Client: My target is an acylphosphatase from Actinomycetota. Where does the nanobody sit on it?

Target: MEDRTRVHVFVNGDLPQQEFCDAIATKAEEQNVTGWVKALSDGRIEAVLEGPRDEVYRVVGLCRAGPKGAKVDGVQVDREPPKNEKTFKKKK

Starting nanobody: QLQLVESGGGLVQAGGSMRLSCAASRNVLFIWTGWHRQAPGKQRELVAKIDFRRTDYADSVKGRFTISRDNTKNTVYLQMNSLKVEDTAVYYCAAGVVTNEWAYWGQGTQVTVSS

Co-folded model of the target and the binder:
Amino acid sequence: MEDRTRVHVFVNGDLPQQEFCDAIATKAEEQNVTGWVKALSDGRIEAVLEGPRDEVYRVVGLCRAGPKGAKVDGVQVDREPPKNEKTFKKKK
Amino acid sequence: QLQLVESGGGLVQAGGSMRLSCAASRNVLFIWTGWHRQAPGKQRELVAKIDFRRTDYADSVKGRFTISRDNTKNTVYLQMNSLKVEDTAVYYCAAGVVTNEWAYWGQGTQVTVSS
């Protein structure tokens, strides 16, 4: 069993939410990170990222940087017990 | 592999100034970055940390040290002013992603303050 890292992420700022979710999903797939991303009605982005530690942290790095047009004001990252997520999804 | 590399250490007279730099080897931004130090025979201690809008300093360095970050160079700095002999230590750059965790560490740079 490989060690898996699962993190729960909230991004706040002035965010182009659809583009942000697309960027996170693309990066997660490139890094073989599973979980999901969701645009929240209050303007934040919520994500769950699960996979090998360094790959998960690379996806968090994208959340910190943001795609063009994003002004990221904060990123909160909390560890959770892994749930063996199989895919990465954009959620409604 | 992601690596943190410190530079800028060395020998300085008390009352002097020195700036330490810490660069990441890959194009990844961390949530937290900071500086720790370890003097001979002592426990490693946090000196300064920075995230988006918040800096935090050990009481022993407040008003003398300033942490800053240049995201365009992916580099974190520690400006150390009014140095004291007690500031002599190996200084380590560290970075974290998860709240209250330091996931990556540099190899350290020696700072020696002579009287």

Consultant: It is modelled against a helix and a neighbouring strand. All the structures here, like every gain, loss or unchanged result, are computed rather than measured. Numbering runs sequentially along each chain, without an antibody scheme.

Client: Each round alters the best nanobody so far, the parent sequence. What about L29→Q in CDR1, where leucine rests against target R64 and A65?

Consultant: It gives a large predicted loss. The complex cannot be placed reliably; perhaps a polar amide is a poor substitute for that hydrophobic contact.

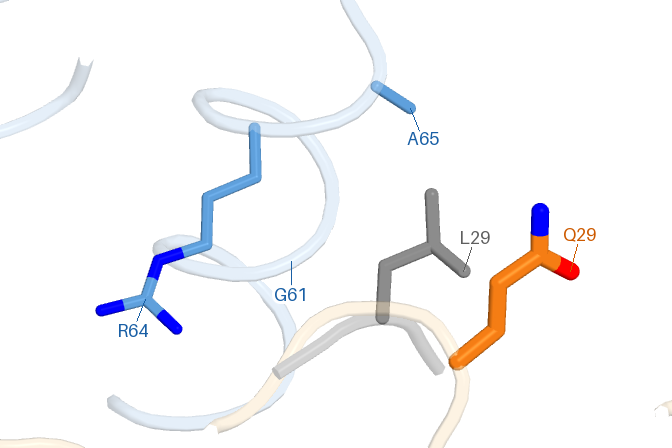
L29→Q, with the old side chain gray, the new one orange, and target G61, R64 and A65 blue. The close-ups each come from a single predicted structure, whose polar contacts are dashed; the text goes by what most predictions agree on, which may be fewer bonds.

Client: And F30→W next door? Phenylalanine only grazes target R64.

Consultant: A loss is predicted. No dependable pose emerges, so excess bulk is only a guess at the cause.

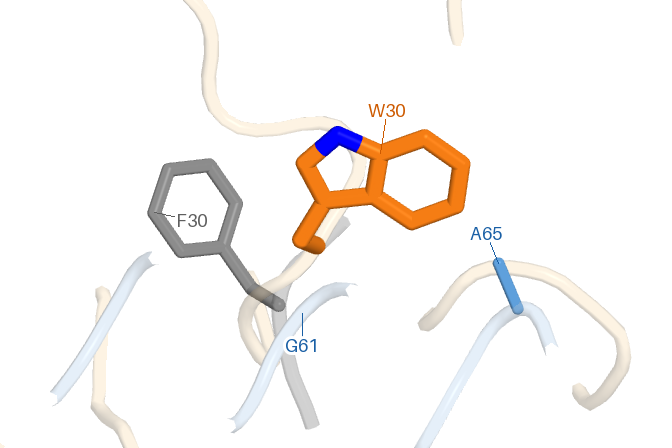
F30→W with target G61 and A65.

Client: What about F52→K with V98→L? F52 in CDR2 covers target R64 and V72 through V75, while V98 in CDR3 meets target Y57, D78 and R79.

Consultant: Together they bring a large predicted loss, with an uncertain pose. Lysine might be repelled by target R64, but neither replacement can be blamed separately.

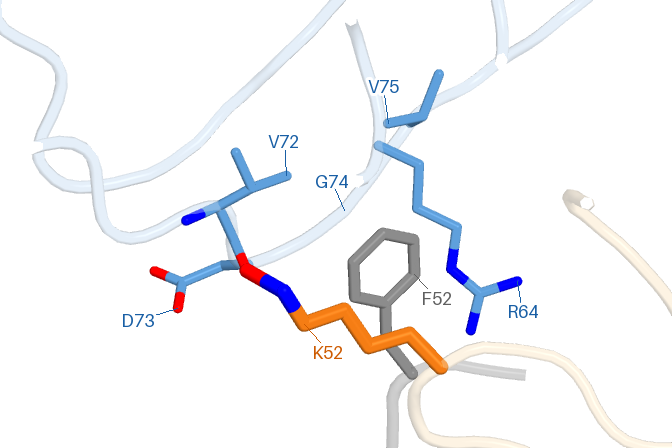
F52→K with target R64 and V72 through V75.

Client: T99 in CDR3 hydrogen-bonds to target V77's backbone through both its backbone and its side chain. What does T99→V do?

Consultant: The predicted loss is large, and the placement becomes unreliable. Valine has threonine's shape without its hydroxyl, suggesting that the side-chain bond matters.

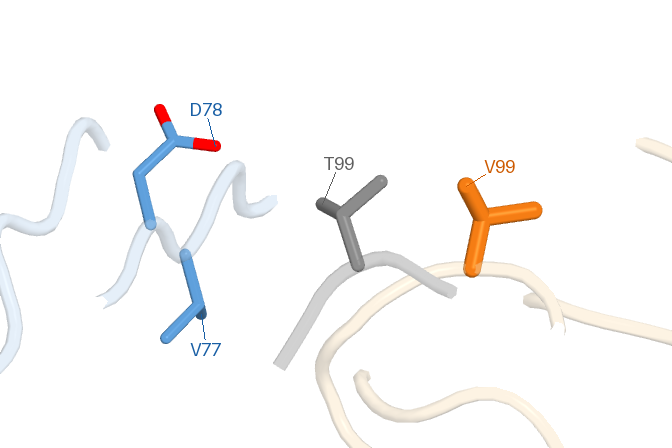
T99→V overlaid on the parent sequence's pose, with target V77 and D78.

Client: Back at the leucine beside target R64 and A65, how does L29→I fare?

Consultant: The prediction is essentially unchanged. Isoleucine keeps both contacts, consistent with a hydrophobic preference. The starting nanobody remains the parent sequence.

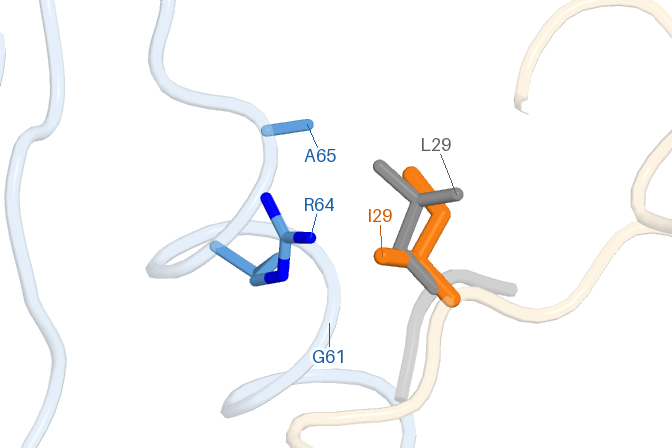
L29→I with target G61, R64 and A65.

Client: And A103→D in CDR3, where alanine touches target Y57?

Consultant: That is a large predicted gain, and it enters the parent sequence. Aspartate still touches target Y57, adds a hydrogen bond to it and forms a salt bridge with target R53. A short carboxylate probably suits these neighbouring donors. Elsewhere, a close approach of like charges between binder R26 and target R58 disappears, as does binder Y104's hydrogen bond to target D54.

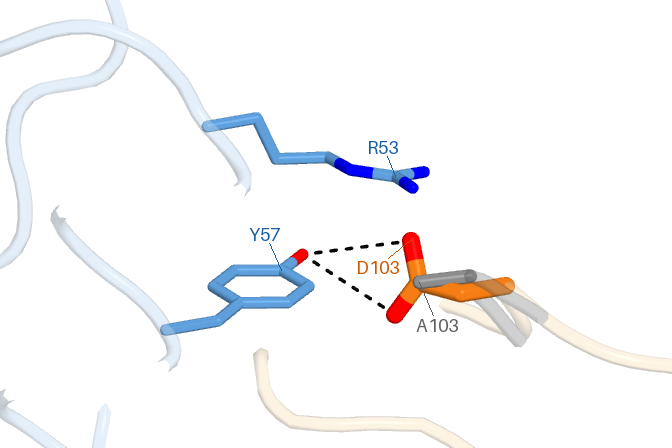
A103→D with target R53 and Y57.

Client: W32 in CDR1 has no consistent target contact. What happens with W32→Q?

Consultant: A large predicted loss follows. Glutamine just brushes target R64, and the pose shifts, with binder F30 and I31 losing contacts to that arginine while D51 and V97 gain them. Tryptophan may support the loop's shape.

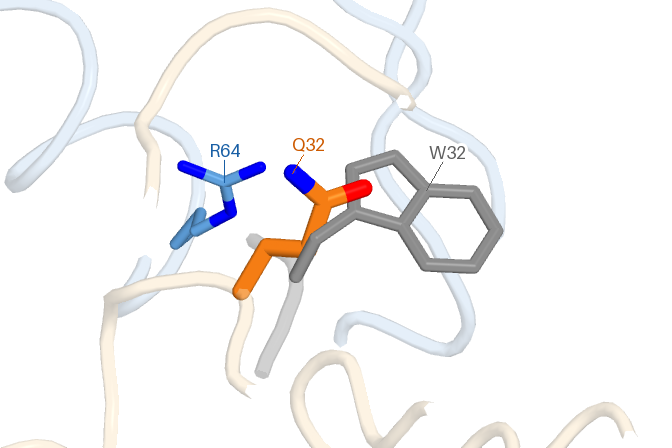
W32→Q with target R64.

Client: Suppose W32→Q comes with I31→Y, where isoleucine lies against target V60, R64 and V75?

Consultant: The pair yields a predicted gain, and both are carried forward. Y31 makes a backbone hydrogen bond to target R64, which Q32 lightly touches. Since Q32 alone is harmful, tyrosine apparently compensates, perhaps by reseating the loop. Its effect alongside W32 is unknown.

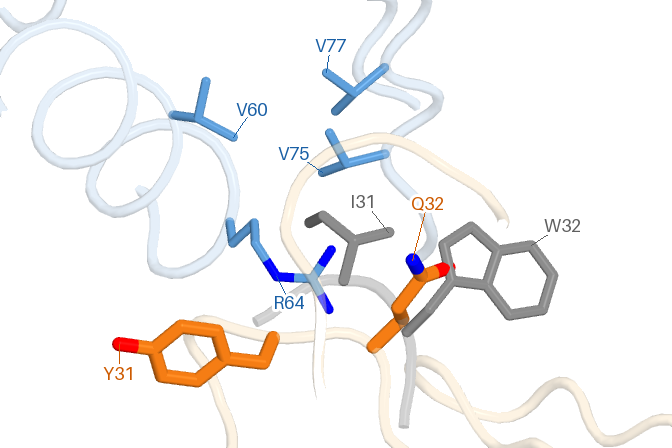
I31→Y and W32→Q with target V60, R64, V75 and V77.

Client: What about F52→G, removing the ring that covers target R64 and V72 through V75?

Consultant: This is a predicted gain, so G52 joins the parent sequence. Glycine only skims target V72 and G74, but binder D51 now presses against target R64 and forms a backbone-to-backbone hydrogen bond with target G74. Extra room or flexibility probably lets CDR2 settle along the strand.

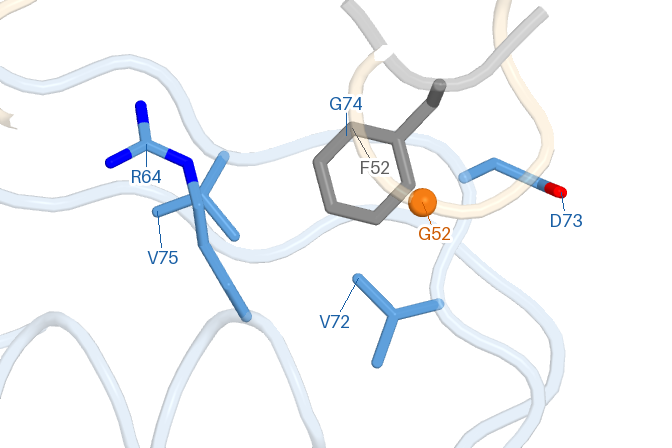
F52→G with target R64 and V72 through V75.

Client: And D51→Q? This CDR2 aspartate has a salt bridge with target R64 and hydrogen bonds to the backbone of target G74 and V75.

Consultant: It comes out as a predicted loss. Glutamine hydrogen-bonds to target R64 and V75, but the salt bridge and the bond to target G74 are gone. The negative charge seems worth more than the backbone bonds its neighbours acquire.

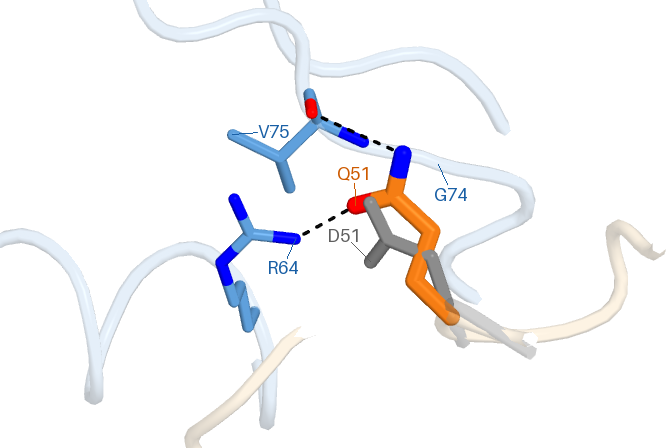
D51→Q with target R64, G74 and V75.

Client: In CDR3, what about V97→Y with V98→W? V97 touches target Y57 and V60, with a backbone hydrogen bond to R64; V98 touches target Y57, V77 and R79.

Consultant: The combination shows a predicted loss. Y97 keeps valine's contacts and W98 also reaches target T5, V7, V56 and V60, but binder E101 stops resting against target R79. Crowding is plausible, though this round cannot separate the replacements.

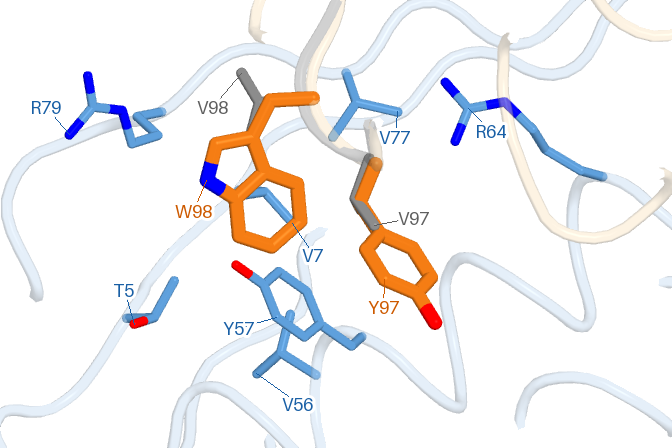
V97→Y and V98→W with target residues including Y57, R64, V77 and R79.

Client: Then V98→W alone, at that same patch of target Y57, V77 and R79?

Consultant: It too is a predicted loss. Tryptophan extends to target T5, V7 and V56, while binder E101 again loses its packing with target R79. The wider reach may come at a neighbour's expense.

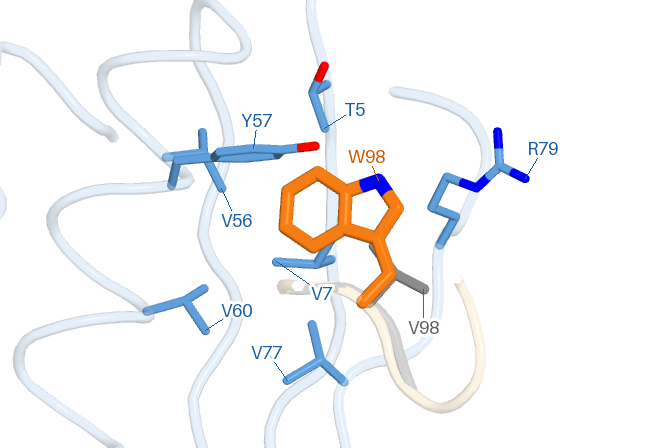
V98→W with target residues including V7, Y57, V77 and R79.

Client: The binder's own R53, in CDR2, forms salt bridges with target D14 and D73, lies along K71 and pairs with V72's backbone. How does R53→S fare?

Consultant: The prediction is a loss. Serine bonds to target D73's backbone, but both salt bridges vanish, and binder D51 loses its contacts with target G74. This acidic patch probably favors a long, positive side chain.

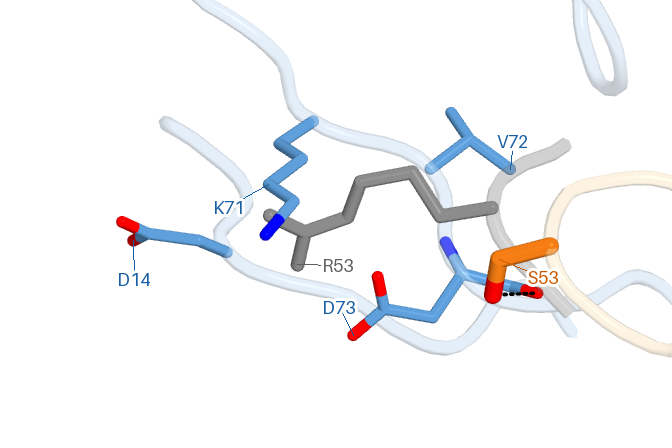
Binder R53→S with target D14, K71, V72 and D73.

Client: And Y104→D in CDR3, where tyrosine hardly reaches target R53?

Consultant: Neither gain nor loss is predicted, so Y104 stays. Aspartate finds no lasting partner, suggesting a peripheral position.

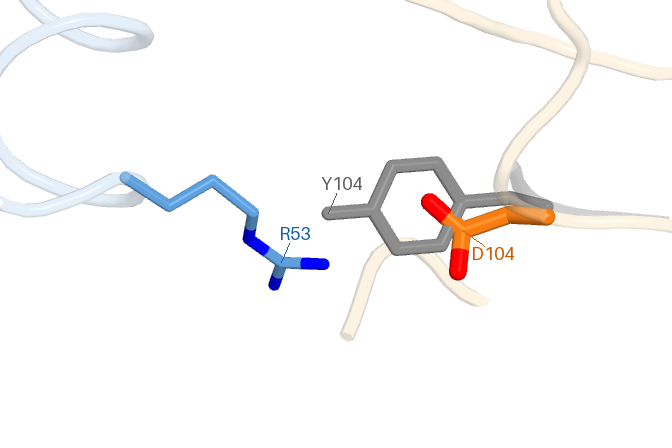
Y104→D with target R53.

Client: What about R54→Y in CDR2? Arginine brushes target D73 and G74.

Consultant: The predicted effect is neutral. Tyrosine leans on target D73, apparently adding little, and is not kept.

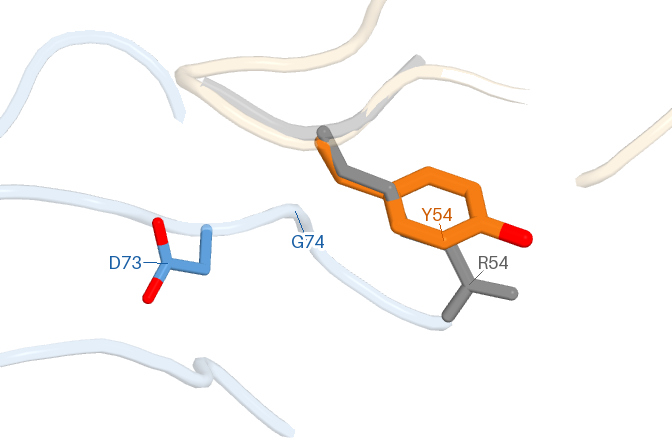
R54→Y with target D73 and G74.

Client: Binder F30 now sits against target G61 and A65. What does F30→L do?

Consultant: It is predicted to be about level with the parent sequence, which keeps F30. Leucine retains the contact with target G61, which may be enough here.

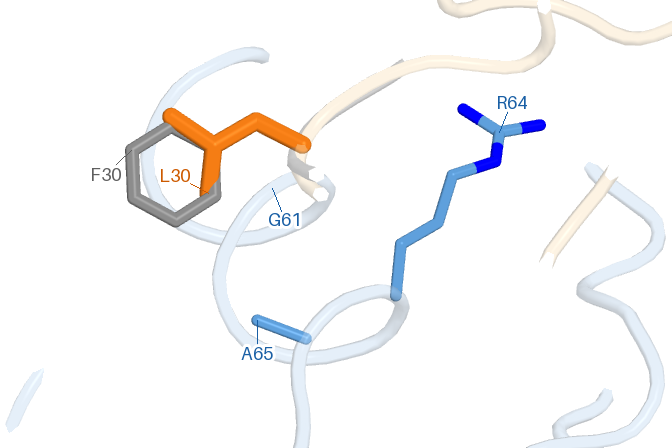
F30→L with target G61, R64 and A65.

Client: And V98→F, where valine meets target Y57, V77 and R79?

Consultant: Phenylalanine brings a predicted loss. It adds target V7 and D78, but binder E101 loses packing with target R79, as does binder D51 with target R64. Like tryptophan, it may be too bulky.

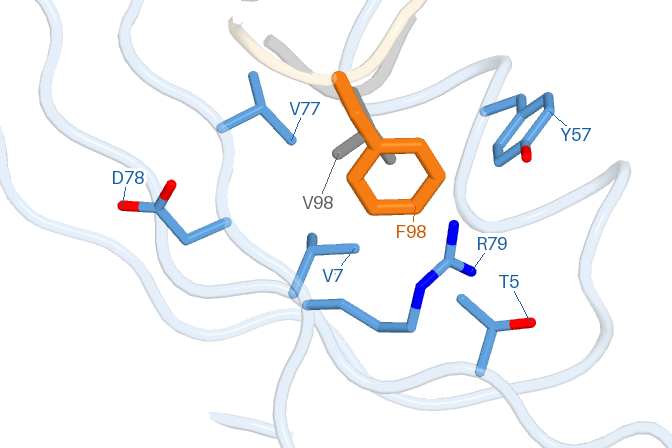
V98→F with target residues including V7, Y57, D78 and R79.

Client: G96 in CDR3 has only glancing contact with target R64. What about G96→R?

Consultant: A predicted loss results. Arginine makes no closer contact, and binder D51 and E101 both shed interactions. Bulk, charge repulsion or reduced flexibility could be responsible; the contacts do not settle it.

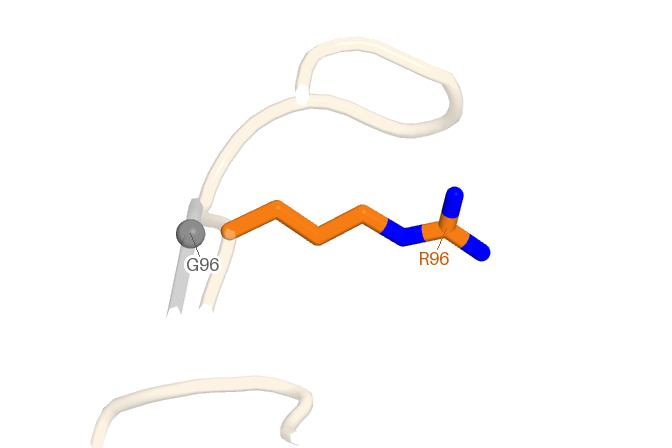
G96→R, with no target residue near enough to draw.

Client: What about R53→A with V98→Y? Binder R53 bridges to target D14 and D73, and V98 touches target Y57, V77 and R79.

Consultant: The pair produces a predicted loss. Alanine keeps only the backbone bond to target V72. Tyrosine adds target V7 and D78, while binder E101 loses packing with target R79. Both echo earlier losses, but their shares are unknown.

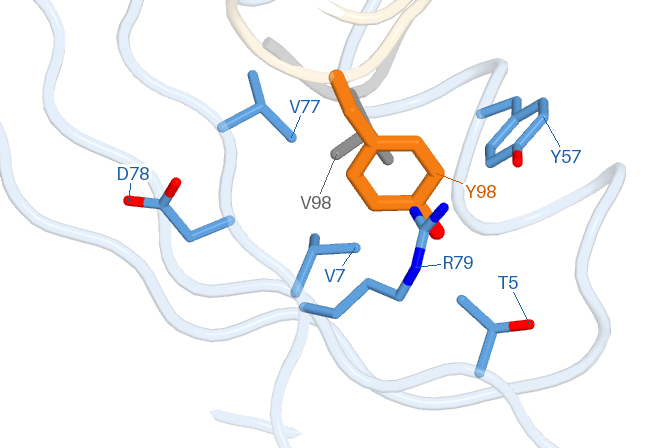
V98→Y with target residues including V7, Y57, D78 and R79.

Client: Which sequence ranks highest overall?

Consultant: The one carrying I31→Y, W32→Q, F52→G and A103→D, a large predicted gain over the start, with a confidently modelled interface.

Final nanobody: QLQLVESGGGLVQAGGSMRLSCAASRNVLFYQTGWHRQAPGKQRELVAKIDGRRTDYADSVKGRFTISRDNTKNTVYLQMNSLKVEDTAVYYCAAGVVTNEWDYWGQGTQVTVSS

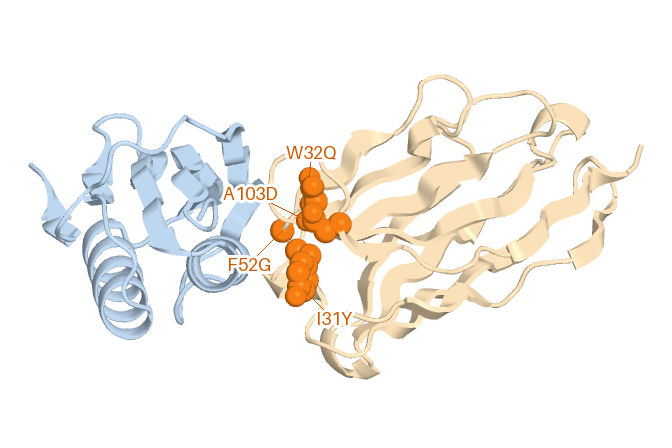
The final complex, with the target pale blue, the binder pale orange and side chains differing from the start as orange spheres.

Client: So what does this target want from a binder?

Consultant: The predictions favor matched charges: binder D51 against target R64, binder R53 against target D14 and D73, and binder E101 against target R79. Aspartate is also favored at binder position 103, although its initial contacts are not among the final interface's main ones.

Along the target strand, they favor backbone hydrogen bonds from binder D51, R53 and T99, with a hydroxyl at 99 and glycine at 52. Against the helix, they favor hydrophobic side chains at binder positions 29 and 30, and compact valines at 97 and 98.

In the binder, they argue against aromatic rings at 98, tryptophan at 30, glutamine at 29, arginine at 96, removing the charge at 51 or 53, and Q32 without Y31. Touching more of this target does not by itself bring a predicted gain.